Substitutions in a minibinder against an LRAT domain-containing protein

The target is an LRAT domain-containing protein from Alteromonadaceae, or possibly one domain of it. Its binding site is a largely nonpolar surface formed by a helix, the loop that follows it and neighboring strands.

Target sequence: MPIPLVWLGLGIGAVVASGQWRKAANRSQIQHYPGEIDIPVRPQNGAVVCCGIYGAFDHSGIWMDDVIIERAGNGLVRAISPARFIARRSGKQIFVACDAQGKVLADAEVGYRAVAQIYHYANYHLLNNNCHQFVSSCLHETPARVTFFSELNNLLVRRYANRISWHPAIIS

Starting minibinder, 65 residues: MTISDLSKEEKKEFAKGIIKADMEGENDEEVIEYLKYLVESSKDKPKLQKMYEQQLEVVQNIVAQ

Predicted starting complex, target first:
């Protein structure tokens, strides 16, 4: 559903309203952004994880049996260790998507769809076929197009009917 | 065939095998050898075997490029 124009305003208010609207819309769906809460949780199979720092959470994957399944920058879907998942990032933390009560949002079927894609190749594209798009393809059989972390959060809210709270992941 | 065609137990077994192949294989040849082992060891489970065969074909096609 597109946002009604009366809410965003047109003309003079568009720049301010669009910035405040994106923050308000994101906050209404995201209770805690990564780094805002420090209560760690243990991921479950089929959970969505992310990493990144400085306000850019530009990498995501699916947790399965103590590994993370991801589409790498070379376009291959691979299972990798948590350490490898963050190796090219400045941050050292992995975050897992939880509901408003800190319960991990996970579905084993999401994990199985991720495993079925291991070694499948597609040209990696920052806008059209990135790591978030891979996660989208695991969440649904007919995946929504996802480019940005905010769109991934919207997808999670719709999938699990809950506000999202990103908690630090207990890795081992 | 897709992952949804497997039973719950077959999905668990498939996931365990594929993750192990990808995590423990040091190169494409080791991954292929382990996938061939999984194909042979699943002869009594035709759906699971077909899923392993499809995975083996995916890896072999990448190596052939």
């Amino acid at each position: 559903m597109p946002i009604p124009l009366v809410w965003l305003g047109l003309g003079i208010g568009a720049v301010v309203a669009s910035g405040q609207w994106r923050k308000a819309a994101n906050r209404s769906q995201i209770q805690h952004y990564p780094g805002e809460i420090d209560i760690p949780v243990r991921p479950q199979n089929g959970a969505v994880v992310c990493c990144g720092i400085y306000g850019a959470f530009d990498h995501s994957g699916i947790w399965m049996d103590d590994v993370i399944i991801e589409r790498a920058g070379n376009g291959l879907v691979r299972a990798i260790s948590p350490a490898r998942f963050i190796a090219r990032r400045s941050g050292k933390q992995i975050f897992v998507a939880c509901d408003a009560q800190g319960k991990v949002l996970a579905d084993a079927e999401v994990g199985y769809r991720a495993v079925a894609q291991i070694y499948h190749y597609a040209n990696y594209h920052l806008l059209n076929n990135n790591c978030h798009q891979f996660v989208s393809s695991c969440l649904h059989e007919t995946p929504a197009r996802v480019t940005f972390f905010s769109e991934l959060n919207n997808l999670l809210v719709r999938r699990y009917a809950n506000r999202i709270s990103w908690h630090p992941a207990i890795i081992s | 065939m897709t992952i949804s065609d497997l039973s719950k137990e077959e999905k668990k077994e498939f996931a365990k095998g594929i993750i192990k192949a990808d995590m423990e294989g040091e190169n494409d040849e080791e991954v292929i050898e382990y996938l061939k082992y999984l194909v042979e060891s699943s002869k009594d489970k035709p759906k699971l075997q077909k899923m392993y065969e499809q995975q083996l074909e995916v890896v072999q096609n990448i190596v052939a490029q």

The binder's first helix lies across the target's Tyr112, Val115 and Ile118 and reaches the strands at Val67 and Ala79. Its second and third helices gather around the target's loop residue Tyr119. All substitutions are in the binder, and every residue mentioned with a number of 64 or higher belongs to the target. The structures and outcomes come from a prediction model, and none was measured. Each variant is made from and compared with the working design, the best so far.

1. Changing alanine 15 to valine, methionine 23 to valine and glutamine 55 to arginine makes predicted binding much weaker. In the first helix, Ala15 sits against the target's Tyr112 and Val115, and Met23 reaches the strands. Gln55, in the third helix, hydrogen-bonds to the backbone of Ile118. The variant cannot be placed reliably, so its contacts are unknown, and no single substitution can be blamed.

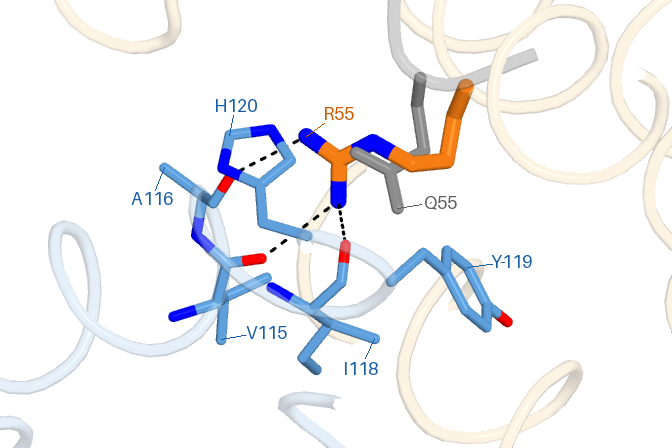
Glutamine 55 to arginine, with the old side chain gray, the new one orange and target residues, including Ile118 and Tyr119, blue. Each close-up shows one of several predicted models, with close polar atoms joined by dashes; the discussion ignores those that don't recur across predictions.

2. The substitution of valine 31 to lysine is computed to be strongly unfavorable. Val31, in the second helix, rests against the target's Tyr119, whereas the variant has no dependable binding geometry. A long, charged side chain probably fits poorly among the nonpolar groups around this ring.

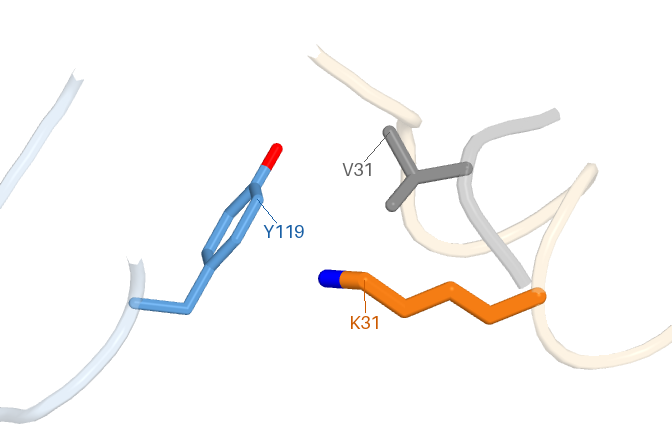
Valine 31 to lysine beside the target's Tyr119, overlaid on the working design's pose.

3. Together, lysine 11 to glutamate, glutamine 55 to glycine and valine 59 to leucine are expected to reduce affinity greatly. Lys11, in the first helix, forms a salt bridge with the target's Glu109, and Val59, in the third, touches Tyr119. No trustworthy complex emerges. Glutamate could repel Glu109, and glycine removes the Gln55 amide and may loosen the helix, but these effects cannot be separated.

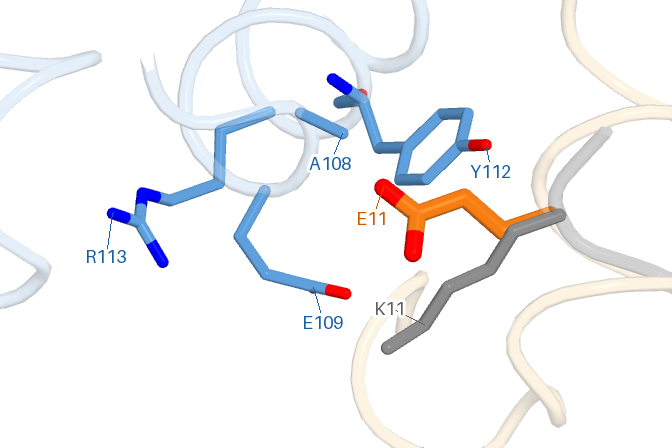
Lysine 11 to glutamate near the target's Glu109 and Tyr112, overlaid on the working design's pose.

4. Changing lysine 11 to arginine is predicted to diminish binding sharply. Arginine keeps the positive charge, the salt bridge to the target's Glu109 and the contact with Tyr112, so the contacts do not explain the loss.

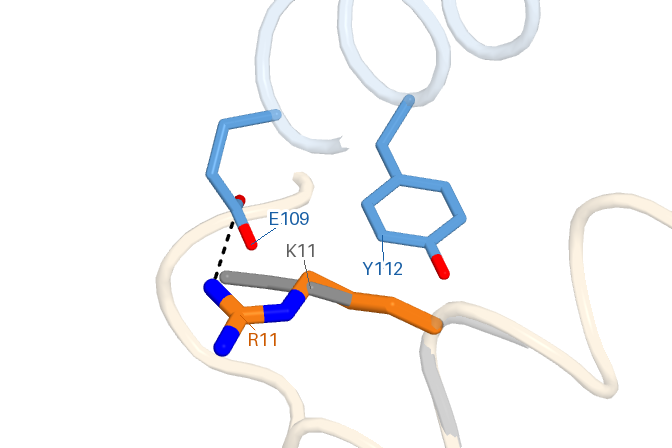
Lysine 11 to arginine with the target's Glu109 and Tyr112.

5. With phenylalanine 14 changed to leucine, predicted binding is far weaker. Phe14 extends from the first helix to the target's Val115 and Ala116, while Leu14 makes no lasting contact. Leucine is also nonpolar, but apparently lacks the bulk and reach of the ring.

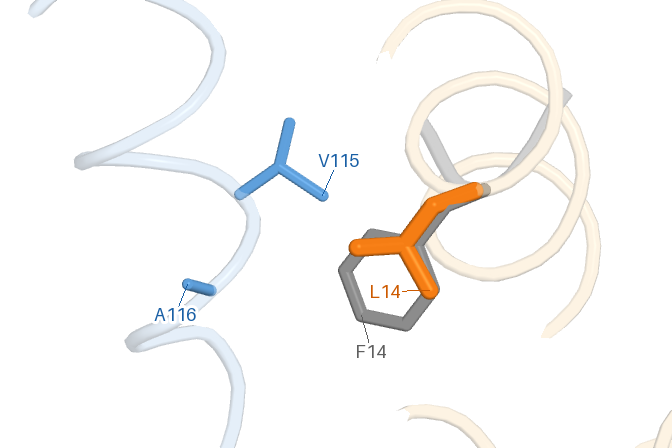
Phenylalanine 14 to leucine with the target's Val115 and Ala116.

6. The combination of isoleucine 18 to tyrosine, aspartate 22 to phenylalanine and valine 59 to methionine is computed to be highly unfavorable. Tyr18 and Met59 keep the old contacts, and Tyr18 adds a hydrogen bond to the target's Ile118 backbone. Phe22, in the first helix, gives up aspartate's salt bridge with Arg78 and its hydrogen bonds to Ala79 and Tyr119. Elsewhere Val31 leaves Tyr119 and Gln55 switches partners, which suggests that the added bulk shifts the interface.

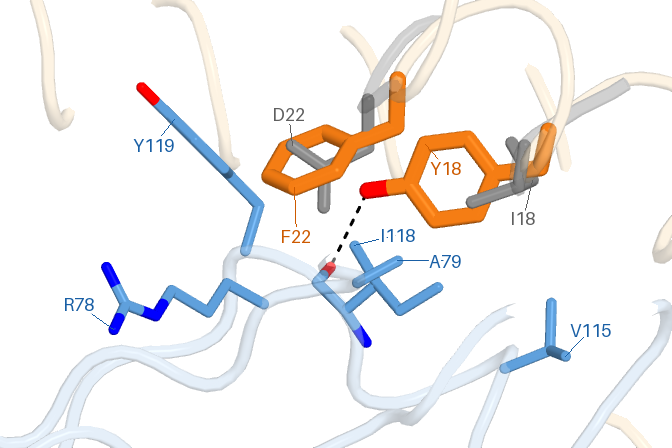
Aspartate 22 to phenylalanine and isoleucine 18 to tyrosine with the target's Arg78, Ile118 and Tyr119.

7. Changing alanine 15 to isoleucine is expected to reduce affinity severely. Alanine's methyl group lies against the target's Tyr112 and Val115, and with isoleucine the binder's placement becomes uncertain. There may be room only for a small side chain, a reading consistent with the valine in variant 1.

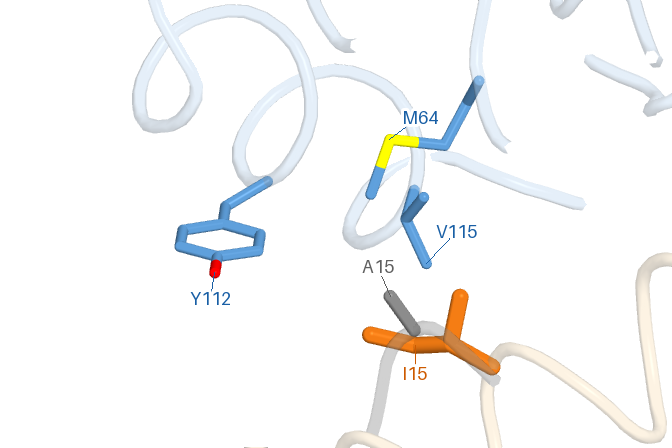
Alanine 15 to isoleucine with the target's Met64, Tyr112 and Val115.

8. Lysine 8 to arginine, aspartate 22 to glutamate and glutamine 55 to arginine are jointly predicted to diminish binding greatly. Residue 8 only grazes the target's Tyr112 in either form. Glu22 still hydrogen-bonds to Tyr119 but loses the Arg78 salt bridge and the bond to the Ala79 backbone, perhaps because it is too long. Arg55 bonds to the backbone of Val115, Ala116 and Ile118, so added hydrogen bonds need not improve a design.

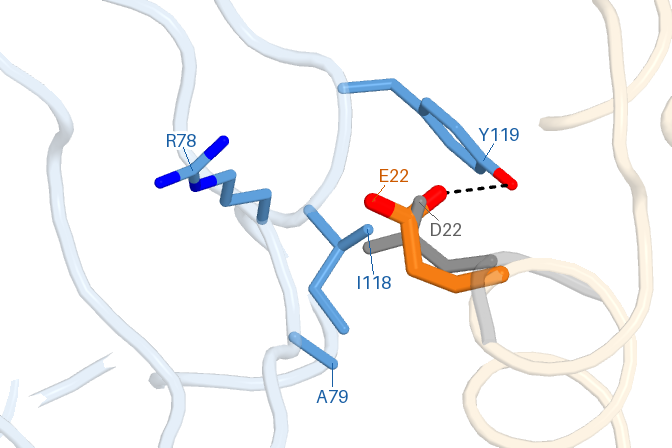
Aspartate 22 to glutamate with the target's Arg78, Ala79 and Tyr119.

9. With aspartate 22 changed to serine, predicted binding is stronger, and this variant becomes the working design. Ser22 gives up the salt bridge to the target's Arg78, but still hydrogen-bonds to the Ala79 backbone and bonds to Tyr119 through its own backbone. A small, neutral hydroxyl may cost less to shield from water than a carboxylate.

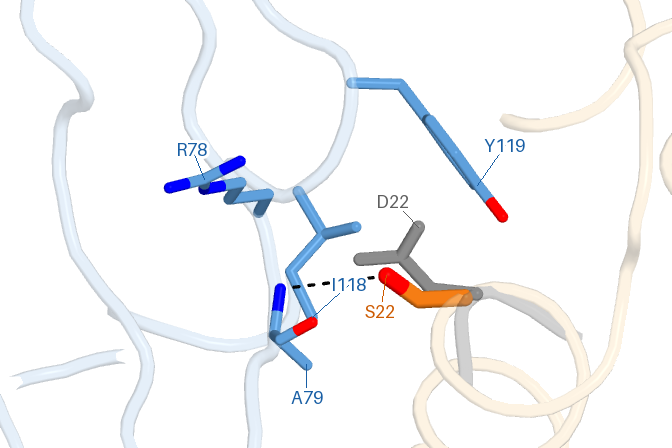
Aspartate 22 to serine with the target's Arg78, Ala79 and Tyr119.

10. Combining isoleucine 3 to valine, lysine 12 to alanine and phenylalanine 14 to serine is computed to be very unfavorable. Ile3, in the binder's opening loop, covers the target's Tyr112, Arg113 and Ala116, a patch that Val3 merely brushes. Residue 12 remains marginal, Ser14 loses Val115, and Ser22 loses its hydrogen bonds. Variant 5 suggests that removing the ring contributes.

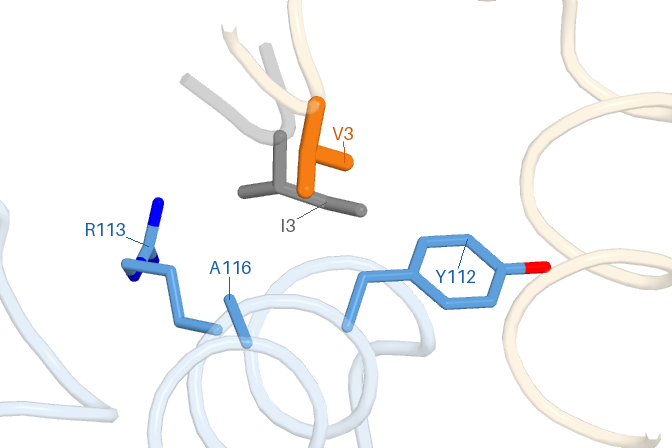
Isoleucine 3 to valine with the target's Tyr112, Arg113 and Ala116.

11. Changing isoleucine 3 to methionine, isoleucine 18 to alanine and isoleucine 19 to alanine leaves predicted binding much weaker. In the first helix, Ile18 meets the target's Val115 and Ile118, while Ile19 meets Met64, Val67 and Val115. The model finds no convincing arrangement for the variant, plausibly because the alanines hollow out the nonpolar center of the interface.

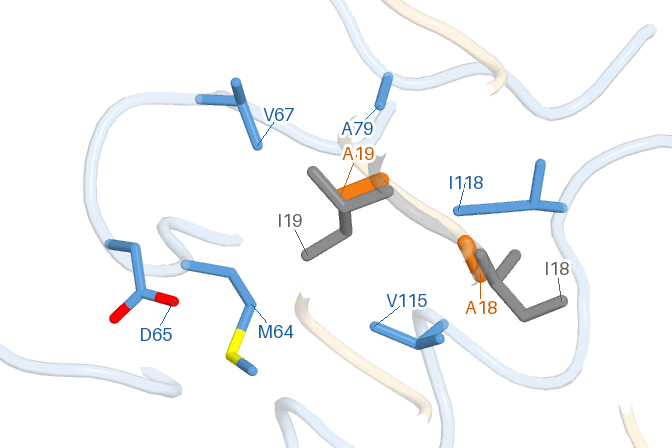
Isoleucines 18 and 19 to alanine with the target's Met64, Val67, Val115 and Ile118.

12. Together, lysine 8 to glutamine, valine 58 to leucine and valine 63 to alanine are expected to enhance affinity, and all three join Ser22 in the working design. Gln8, in the first helix, gains a hydrogen bond to the target's Glu109. In the third helix, Leu58 keeps valine's contacts with Tyr119 and His120, and residue 63 has no persistent target contact before or after. Phe14 now also touches Ala116, and Gln55 bonds to that residue's backbone. The fit may be closer overall, though no substitution can be credited alone.

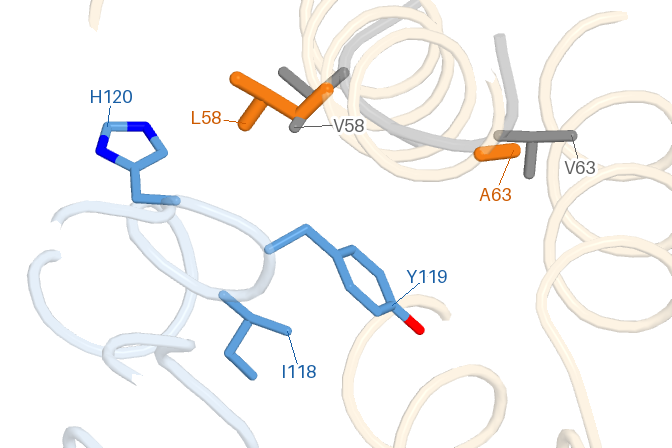
Valine 58 to leucine and valine 63 to alanine with the target's Ile118, Tyr119 and His120.

13. The substitution of isoleucine 19 to glutamate is predicted to diminish binding. Glu19 still touches the target's Val67 and Val115, but loses Met64 and lies close to Asp65. Repulsion between the carboxylates, along with the cost of placing charge on a nonpolar patch, is a likely cause.

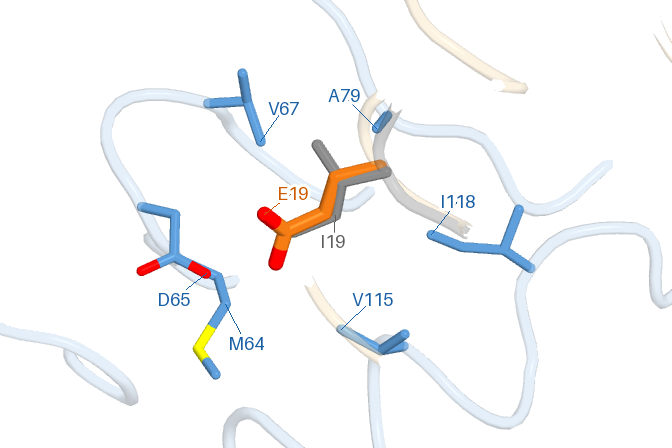
Isoleucine 19 to glutamate with the target's Met64, Asp65, Val67 and Val115.

14. Isoleucine 19 to valine, serine 22 to tryptophan and glutamine 55 to isoleucine together give far weaker predicted binding. Val19 retains only the target's Val67, and Ile55 touches Tyr119 but cannot make glutamine's hydrogen bonds. Trp22 keeps the bonds seen with serine and spreads over Leu76, Arg78 and their neighbors. Meanwhile Met23 loses Ser81 and Ile62 loses Tyr119, so broader contact in one place seems not to repay the losses elsewhere.

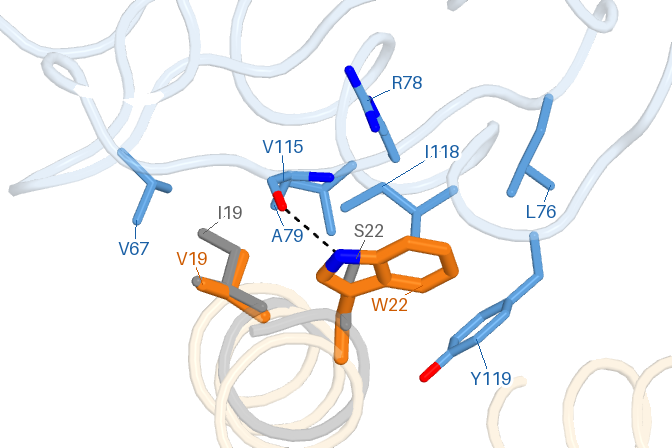
Serine 22 to tryptophan and isoleucine 19 to valine with the target's Val67, Leu76, Arg78 and Tyr119.

15. Changing isoleucine 3 to leucine, lysine 12 to tyrosine and isoleucine 19 to asparagine is computed to be strongly unfavorable. Leu3 loses the target's Arg113, while Tyr12 settles against Tyr112 and hydrogen-bonds to Asp65. Asn19 trades Met64 and Val115 for Ala79. As in variant 13, a polar group at position 19 may be part of the problem.

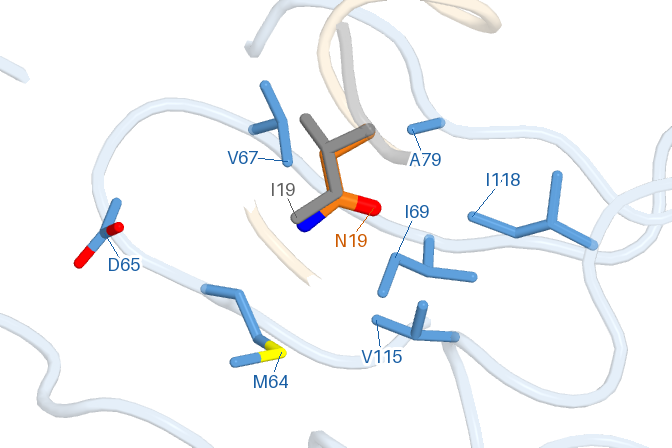
Isoleucine 19 to asparagine with the target's Met64, Val67, Ala79 and Val115.

16. The combination of glutamine 8 to alanine, phenylalanine 14 to methionine and methionine 23 to valine is expected to reduce affinity greatly. Ala8 loses the hydrogen bond to the target's Glu109, Met14 loses Ala116, and Val23 no longer reaches Ile80 or Ser81. Ile19 also parts from Met64. Each smaller side chain gives something up, and their shares of the loss are unknown.

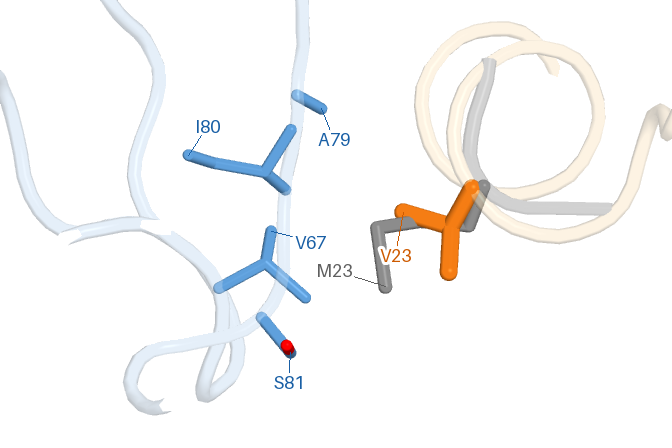
Methionine 23 to valine with the target's Val67, Ala79, Ile80 and Ser81.

The best design overall is variant 12, whose predicted binding is much stronger than that of the starting design. It carries lysine 8 to glutamine, aspartate 22 to serine, valine 58 to leucine and valine 63 to alanine, and its interface is modelled with confidence.

Final sequence: MTISDLSQEEKKEFAKGIIKASMEGENDEEVIEYLKYLVESSKDKPKLQKMYEQQLELVQNIAAQ

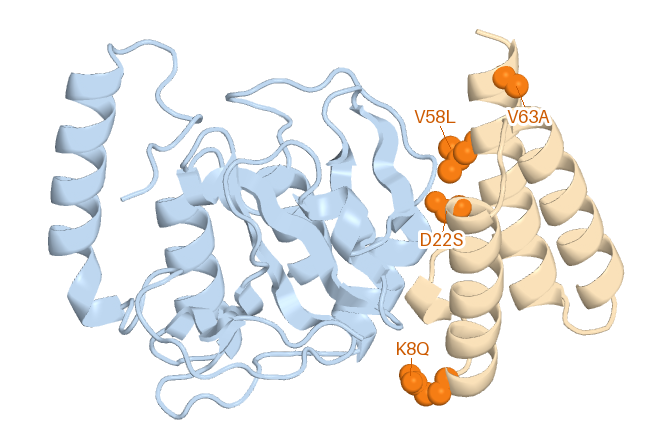
The final complex, with the target pale blue, the binder pale orange and side chains that differ from the start as orange spheres.

For this target, the predictions favor a closely fitted nonpolar face. The binder's Ile3, Phe14, Ala15 and Ile18 cover the target's helix, while Ile19 and Met23 extend onto the strands. Val31, Leu58, Val59 and Ile62 surround the target's Tyr119. Polar contacts come from Gln8 and Lys11 at Glu109, and from Ser22 and Gln55 at the target's backbone.

The clearest evidence comes from single substitutions, which favor lysine at 11, an aromatic ring at 14, a small side chain at 15, nonpolar side chains at 19 and 31, and a small, neutral hydrogen-bonding group at 22. The predictions argue against extra bulk at 15, negative charge at 19, positive charge at 31 and trimming the large nonpolar side chains of the first helix.